Side-chain replacements in a nanobody against a CHC2-type zinc finger protein

The target was a zinc finger CHC2-type domain-containing protein from Methylomonas, possibly just one domain of it.

Target sequence: MPKFPHAVNATDIKSQISPIIFYQSALHNVKFDRNGWNEAGLCPFHNDRKAGSFFVNLRSGAFNCFSCGAKGSDIIAFTQQRYNLSFVEALKKLQADWGLL

Starting nanobody, numbered sequentially along the chain: QVQLVESGGGSVQAGGSLRLSCAASGKTSGILAYGWFRQAPGKEREGVAALITWNGVTYYADSVKGRFTVSLDNAKNTVYLQMNSLKPEDTALYYCAARVLLGLIPGGVRVKYYWGQGTQVTVSA

Predicted complex (target, then binder):
């Protein structure tokens, strides 16, 4: 792994991880065909049996489920809520799982 | 698989400039980041500069910030390192590296780093 002497922070983590690749990894069998908001299959935050309510934004990394109300502004928020992590724990998980600089 | 070929190294006096090039070939669509690294004799390899491909964000080691600039020509799959105000301490073998996506895993990715052969930069006092 490349090593640069700087502190882990949210801006660096979000800058290094494409939301497209992030959601392709985090969600089951999704296809995206536009920048911005895309329907993203089944919601991972409730026992969802029918697609149509869960959306992700491929420009910002934001997400929103109109069925259960789960939402957040970026992939860090998604990671926090998906794995029940603190902000710092979510940053560390992303750094470890994504091979960041 | 990705191949990286560096060029542009050489000898220069302190205060001079050099521009390194790194031509990438092969499955270049999977490259997530380019990096420049250097290794001086008797020292560990260190990161110098990096460029993230999806958004163009750049990173620099403190020792080169303000003097070195990394850039990417997507059409040529070539990354550059412009080195200005060179110092003898910049003398090293310079390597290009690419972080390449190999596949998706639940909650993450598999990546591999590919390396060029290196190009020598020598800065005399």

All structures and binding effects here were computed rather than measured, and the predictions may be mistaken.

Round 1. The replacement p.Tyr113His, in the binder's CDR3, was predicted to be roughly binding-neutral. Tyrosine had hydrogen-bonded to the backbone of target Gly99, whereas histidine rested against target Met1 and Phe4. Binder Ala97 and Trp115 also picked up contacts with target Phe4 and Met1, respectively. The new packing may have offset the missing bond. The starting nanobody remained the best design so far.

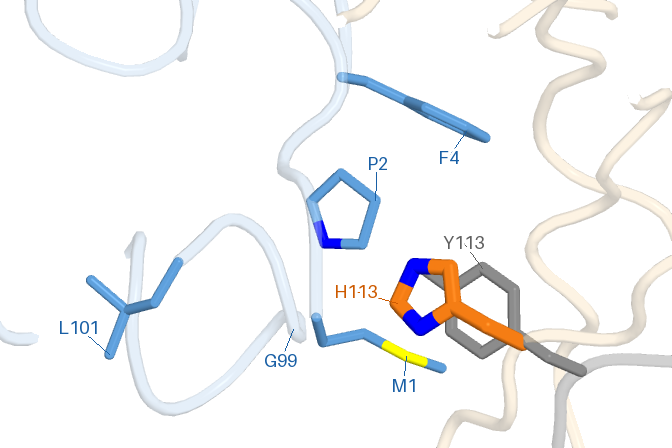
Binder p.Tyr113His, with the old side chain gray, the new one orange, and target Met1, Pro2, Phe4, Gly99 and Leu101 blue. Each close-up shows one of several predicted models, with close polar atoms joined by dashes; only those that persist from model to model count as bonds in the text.

Round 2. Following p.Leu32Tyr in CDR1, predicted binding to the target was reduced. Leucine had only grazed target Ile21, while tyrosine formed a hydrogen bond to the backbone of target Gln16. The contacts alone did not explain the decline, though a larger, more polar side chain may have suited the local loop less well. Leu32 stayed.

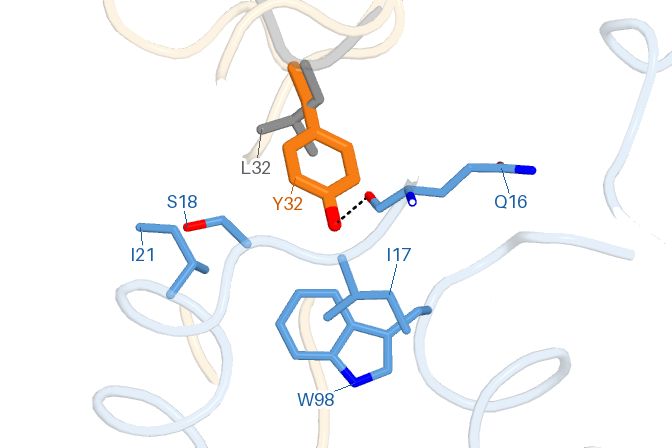
Binder p.Leu32Tyr with target Gln16, Ile17, Ser18, Ile21 and Trp98.

Round 3. With p.Ile52Tyr swapped into CDR2, the nanobody ended up a weaker binder in the prediction. Isoleucine had lain against target Gln16. Tyrosine kept that contact and added a hydrogen bond to the same residue, and binder Ala33 gained contact with target Phe4. An interface hydrogen bond replaces bonds to water, so it need not repay the cost of fitting in a bulky ring. Ile52 was retained.

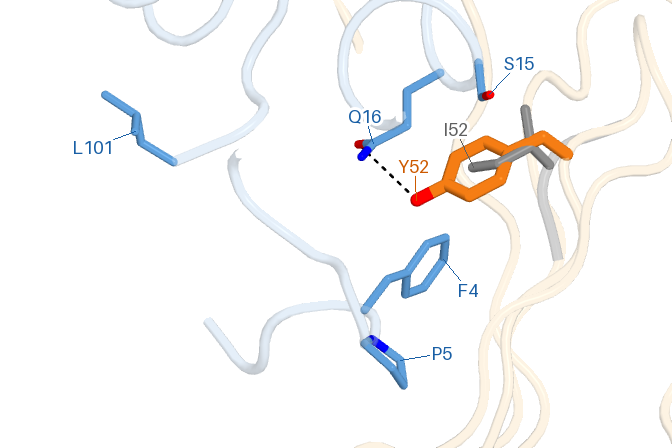
Binder p.Ile52Tyr with target Phe4, Pro5, Ser15, Gln16 and Leu101.

Round 4. The p.Val111Ile mutant, altered in CDR3, was expected to bind the target more avidly than the best design so far. Valine had made no consistent contact, but isoleucine, one carbon larger, reached target Trp98. Binder Arg99 also gained a hydrogen bond to target Gln16, and binder Leu104 met target Ser25. The extra carbon plausibly covered more of the tryptophan's nonpolar surface while preserving valine's branched shape. This mutant became the best design so far.

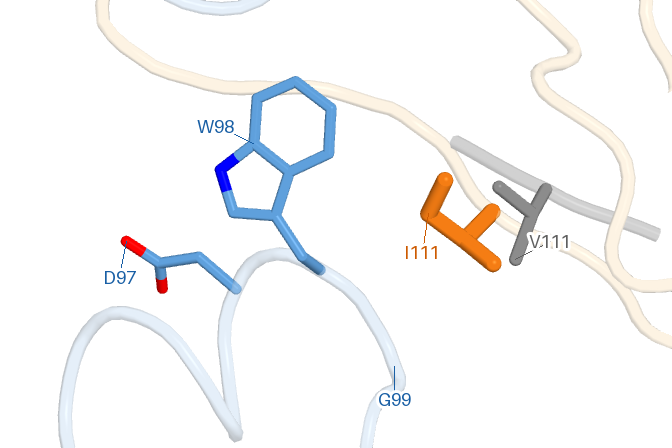
Binder p.Val111Ile with target Asp97, Trp98 and Gly99.

Round 5. Judged against the best design so far, p.Arg99His in CDR3 conferred greatly diminished predicted binding. The binder's arginine had touched target Phe4 and hydrogen-bonded to both target Gln16 and the backbone of target Gly99. With histidine, the complex could not be modelled reliably, so no new contacts could be assigned. Histidine probably lacked the reach and the spread of donor groups needed to bridge those sites. Arg99 stayed.

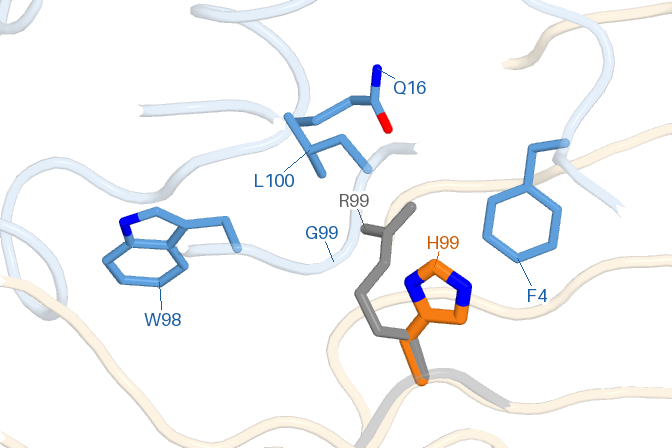
Binder p.Arg99His, overlaid on the earlier design's pose, with target Phe4, Gln16, Trp98, Gly99 and Leu100.

Round 6. In CDR3, p.Val109Met was a large predicted loss for binding. Methionine touched target Trp98, as valine had, and its backbone hydrogen-bonded to that of target Asp97. Backbone bonds also appeared from binder Ile105 and Gly107 to target Ser25, and from Gly107 to target Trp98. However, binder Ile111 lost target Trp98, and binder Leu101 lost target Ile21. The longer side chain may have shifted the loop, trading nonpolar packing for less useful polar contacts. Valine was kept.

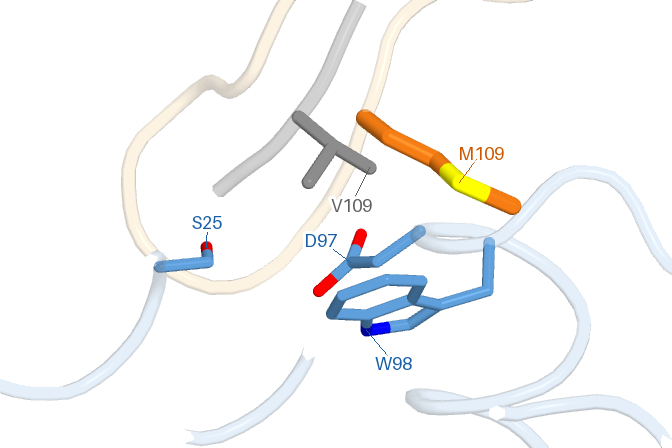
Binder p.Val109Met with target Ser25, Asp97 and Trp98.

Round 7. Following p.Arg99Phe, predicted binding fell sharply, and the modelling yielded no trustworthy arrangement of the two chains. In principle, a phenyl ring could take over arginine's contact with target Phe4. It could not donate hydrogen bonds to target Gln16 or the Gly99 backbone, which suggested that nonpolar bulk was insufficient here. The replacement was dropped.

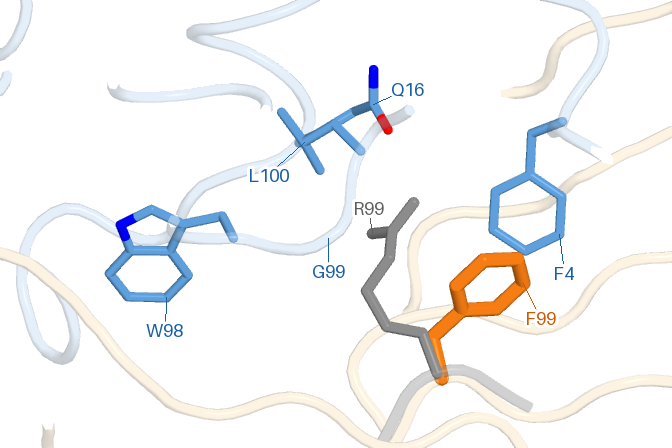
Binder p.Arg99Phe, overlaid on the earlier design's pose, with target Phe4, Gln16, Trp98, Gly99 and Leu100.

Round 8. Swapping p.Asn55Tyr into CDR2 left the nanobody a much weaker predicted binder. Asparagine had hydrogen-bonded to the backbone of target Ser15, whereas tyrosine merely leaned against that residue. Binder Tyr59 gained a bond to target Ser15, and binder Leu104 lost touch with target Ser25. The short amide seemed better placed to meet the target's backbone, and it may also have supported the turn in CDR2. Asn55 was retained.

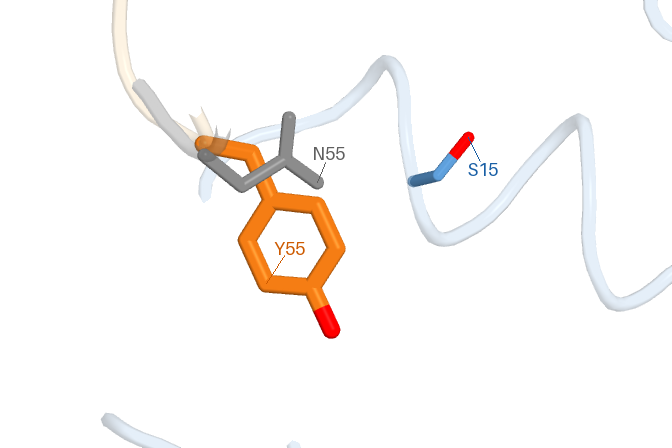
Binder p.Asn55Tyr with target Ser15.

Round 9. The p.Tyr59Pro mutant, also in CDR2, was expected to bind about as well as the best design so far. Tyrosine had contacted target His6 and Asp12, with a hydrogen bond to the latter. Proline kept only the His6 contact, and binder Leu104 again parted from target Ser25. The lost interactions apparently contributed little overall. With no clear advantage, proline was not carried forward.

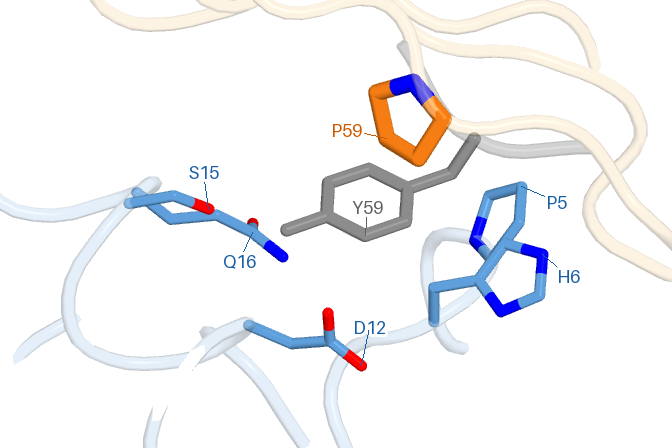
Binder p.Tyr59Pro with target Pro5, His6, Asp12, Ser15 and Gln16.

Round 10. Relative to the best design so far, p.Arg99Asn conferred diminished predicted binding. Asparagine gave up arginine's contacts with target Phe4, Gln16 and Gly99, instead touching target Leu100 and bonding to its backbone. Binder Leu32 also met target Leu100, and binder Ala50 and Ile52 met target Leu101, while binder Tyr59 lost its bond to target Asp12 and binder Leu104 left target Ser25. This rearrangement around the target's C-terminus may have softened the loss, but like histidine and phenylalanine, asparagine could not reproduce arginine's long bridge. Arg99 remained.

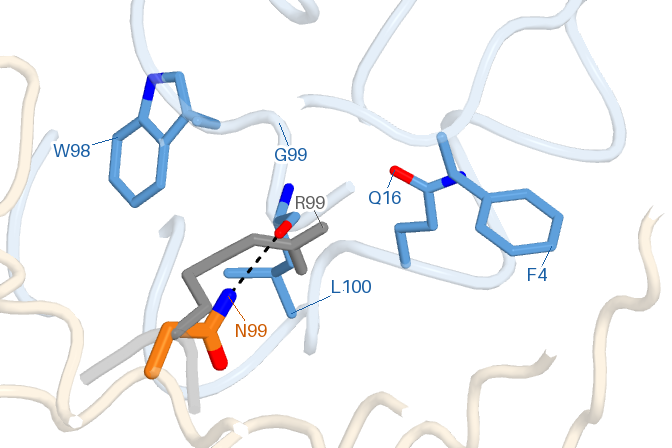
Binder p.Arg99Asn with target Phe4, Gln16, Trp98, Gly99 and Leu100.

Round 11. The CDR1 replacement p.Leu32Asn was a loss for predicted binding. Leucine's faint contact with target Ile21 disappeared, and asparagine found no lasting partner. Binder Leu101 also lost target Ile21, although the backbones of binder Ile105 and Gly108 gained bonds to target Ser25. These changes in CDR3 suggested that Leu32 helped position the neighboring loop. Leucine stayed.

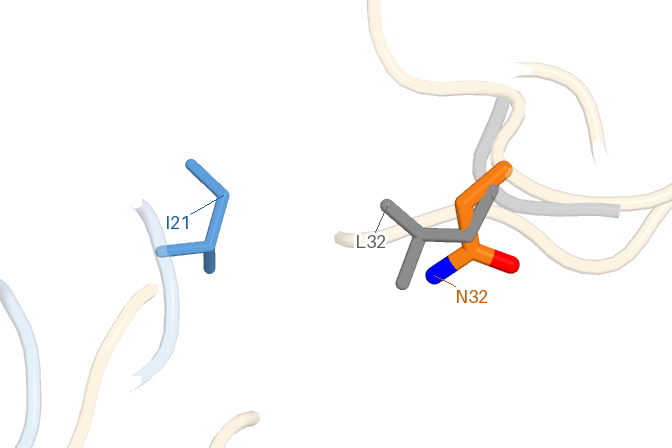
Binder p.Leu32Asn with target Ile21.

Round 12. Following p.Ala33Pro, at the next CDR1 position, predicted binding was greatly reduced. Alanine had only brushed target Phe4, and no dependable complex emerged with proline. So faint a contact could hardly account for the result. Proline restricts backbone angles and removes an amide hydrogen, so it may have distorted this part of the nanobody. Ala33 was kept.

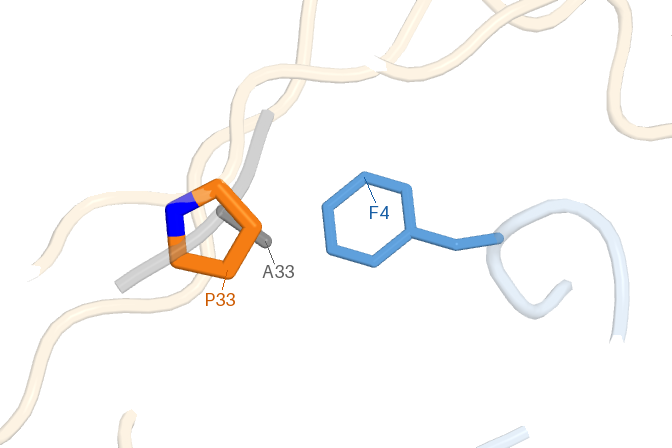
Binder p.Ala33Pro with target Phe4.

Round 13. When p.Ile52Tyr was swapped in again, now alongside Ile111, the nanobody ended up a far weaker binder in the model. As before, tyrosine preserved the contact with target Gln16 and added a hydrogen bond to it. This time the contacts gained in round 4 vanished: binder Arg99 to target Gln16, binder Leu104 to target Ser25, and binder Ile111 to target Trp98. The ring may have competed with arginine for the glutamine and unsettled CDR3. Ile52 stayed.

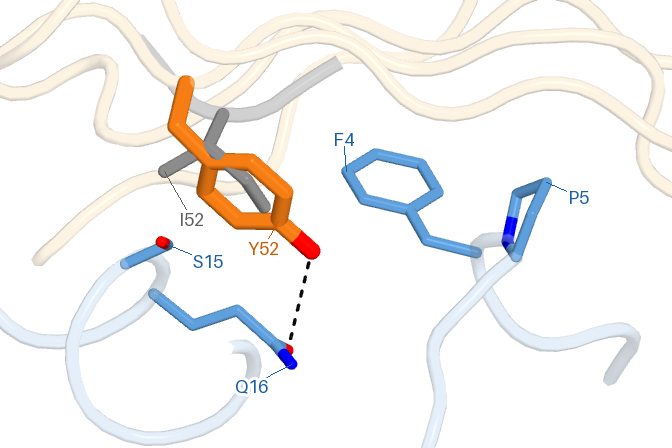
Binder p.Ile52Tyr with target Phe4, Pro5, Ser15 and Gln16.

Round 14. The p.Ala33Trp mutant was expected to bind less avidly than the best design so far. In place of alanine's light contact with target Phe4, tryptophan reached target Leu101, and binder Tyr59 gained a bond to target Ser15. Meanwhile binder Ile111 separated from target Trp98, and binder Leu104 from target Ser25. Taken with round 12, this suggested that position 33 suited a small residue with an ordinary backbone. Tryptophan was not adopted.

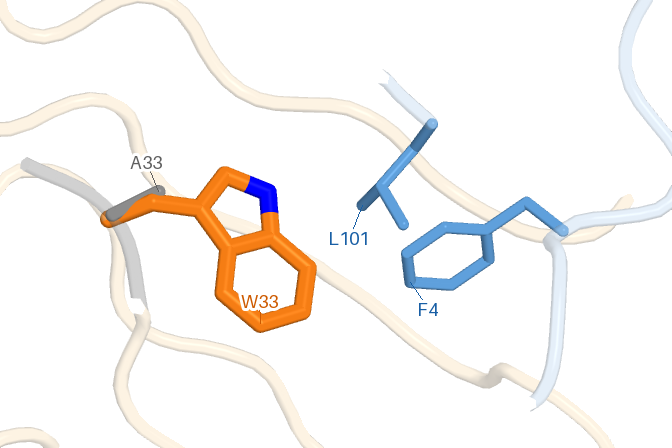
Binder p.Ala33Trp with target Phe4 and Leu101.

Round 15. Compared with the best design so far, p.Val109Trp conferred weaker predicted binding. Valine had touched only target Trp98, whereas tryptophan spread across target Phe22, Ser25, Asp97 and Trp98 and hydrogen-bonded to Ser25. Yet binder Gly107 lost its backbone bond to target Ser25 and, as with methionine, binder Leu101 lost target Ile21. Both larger residues seemed to make their own contacts at the expense of the surrounding loop. Val109 was retained.

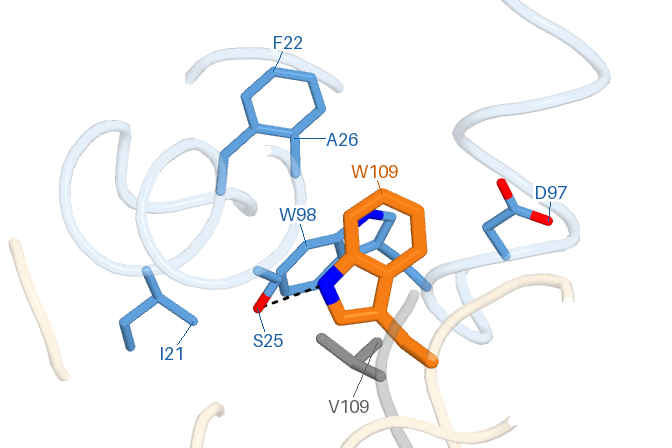
Binder p.Val109Trp with target Ile21, Phe22, Ser25, Ala26, Asp97 and Trp98.

Round 16. In CDR2, p.Ile52Thr was predicted to be a loss for binding. Threonine still contacted target Gln16, but binder Tyr59 lost its bond to target Asp12. That bond had looked dispensable in round 9, so the contacts offered little explanation. With both smaller threonine and larger tyrosine faring worse, the site appeared to prefer a medium-sized, nonpolar side chain. Isoleucine stayed.

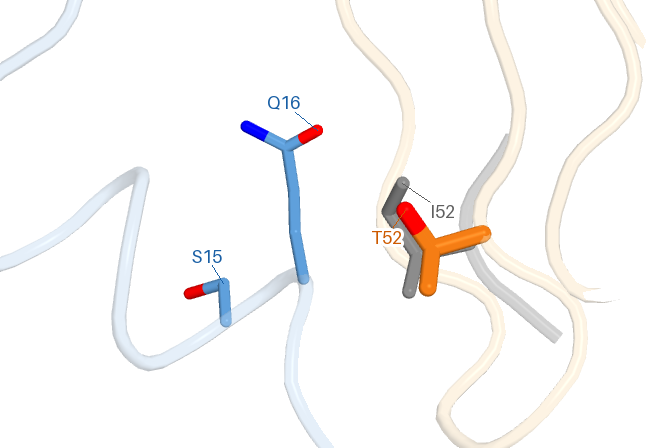
Binder p.Ile52Thr with target Ser15 and Gln16.

Round 17. Following p.Ala50Leu in CDR2, predicted binding to the target was enhanced. Alanine had touched target Phe4 alone. Leucine kept that contact and extended to the target's C-terminal Leu101, which also came against binder Phe37 in the framework. The larger aliphatic side chain probably filled spare room in a hydrophobic cluster, and it cost no existing contact. This mutant, carrying p.Ala50Leu/p.Val111Ile, became the best design so far.

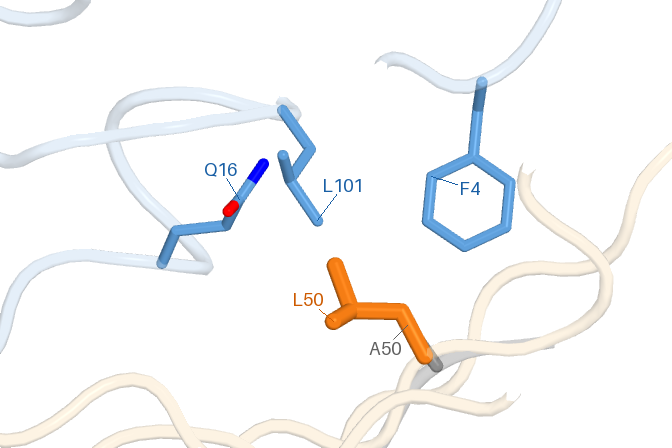
Binder p.Ala50Leu with target Phe4, Gln16 and Leu101.

Round 18. Swapping p.Tyr113Leu into CDR3 produced a weaker predicted binder. In this background tyrosine had lain against target Met1, Gly99 and Leu101 and hydrogen-bonded to the Gly99 backbone. Leucine made no persistent contact, and a new one between binder Arg99 and target Gly99 did not compensate. Since histidine had been tolerated in the starting nanobody, a flat ring able to reach the target may have mattered more than that particular bond. Tyr113 was kept.

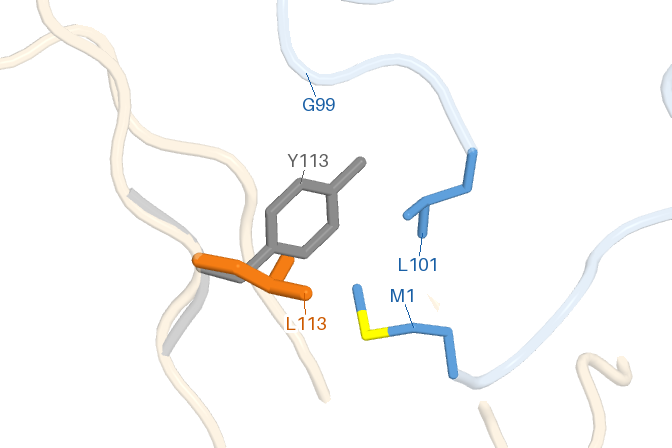
Binder p.Tyr113Leu with target Met1, Gly99 and Leu101.

Round 19. The p.Leu32Gly mutant was expected to bind less avidly than the best design so far. Neither leucine nor glycine touched the target consistently in this background, so direct contacts did not explain the result. Tyrosine, asparagine and glycine had all fared worse here, which suggested that leucine's nonpolar bulk supported the binder's own loops. Leu32 remained.

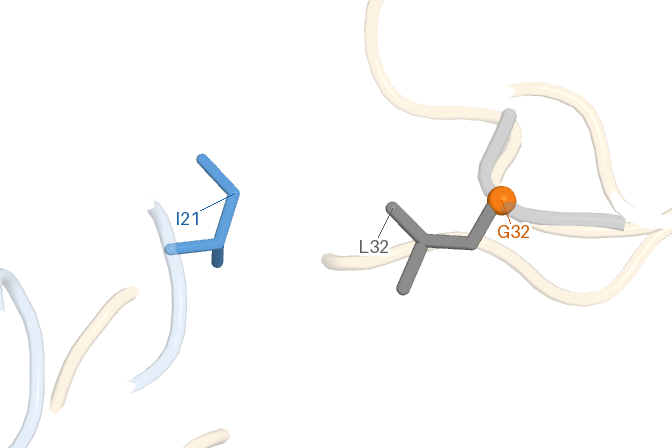
Binder p.Leu32Gly with target Ile21.

The best design overall was that of round 17, p.Ala50Leu/p.Val111Ile. It was predicted to bind far better than the starting nanobody, and its interface was modelled with confidence.

Final sequence: QVQLVESGGGSVQAGGSLRLSCAASGKTSGILAYGWFRQAPGKEREGVALLITWNGVTYYADSVKGRFTVSLDNAKNTVYLQMNSLKPEDTALYYCAARVLLGLIPGGVRIKYYWGQGTQVTVSA

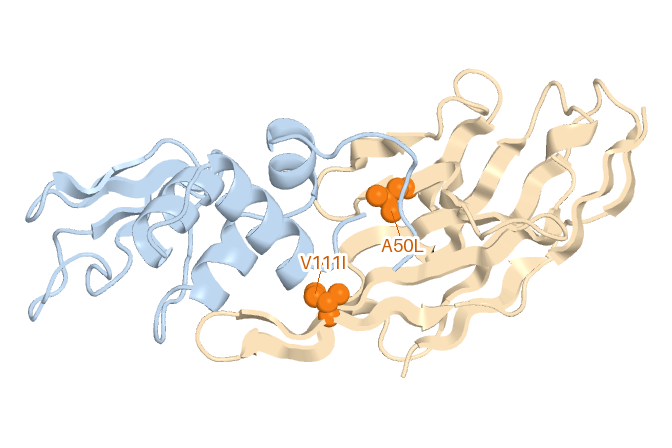
The whole final complex, with the target pale blue, the binder pale orange, and the side chains of p.Ala50Leu/p.Val111Ile as orange spheres.

For this target, the predictions favored modest aliphatic growth where there was room beside a hydrophobic residue. Leucine at binder position 50 covered target Phe4 and Leu101, next to framework Phe37. Isoleucine at binder position 111 joined a compact valine at 109 against target Trp98.

They also favored keeping particular polar anchors. Binder position 99 wanted arginine's long reach to target Gln16 and the Gly99 backbone, and position 55 did better with asparagine bonded to the backbone of target Ser15. Position 52 preferred isoleucine against target Gln16, and position 113 suited an aromatic ring near the target's two termini. Binder Trp54 lay along target Ser15 and Ile17 to Pro19, but it was never varied, while Tyr59 tolerated proline.

The predictions argued against shortening Arg99, putting bulkier residues at binder positions 33, 52, 55 or 109, placing proline at 33, or replacing Leu32 merely because it made little contact. Added hydrogen bonds were no guarantee of better predicted binding. The favored replacements extended nonpolar packing and left the existing anchors in place.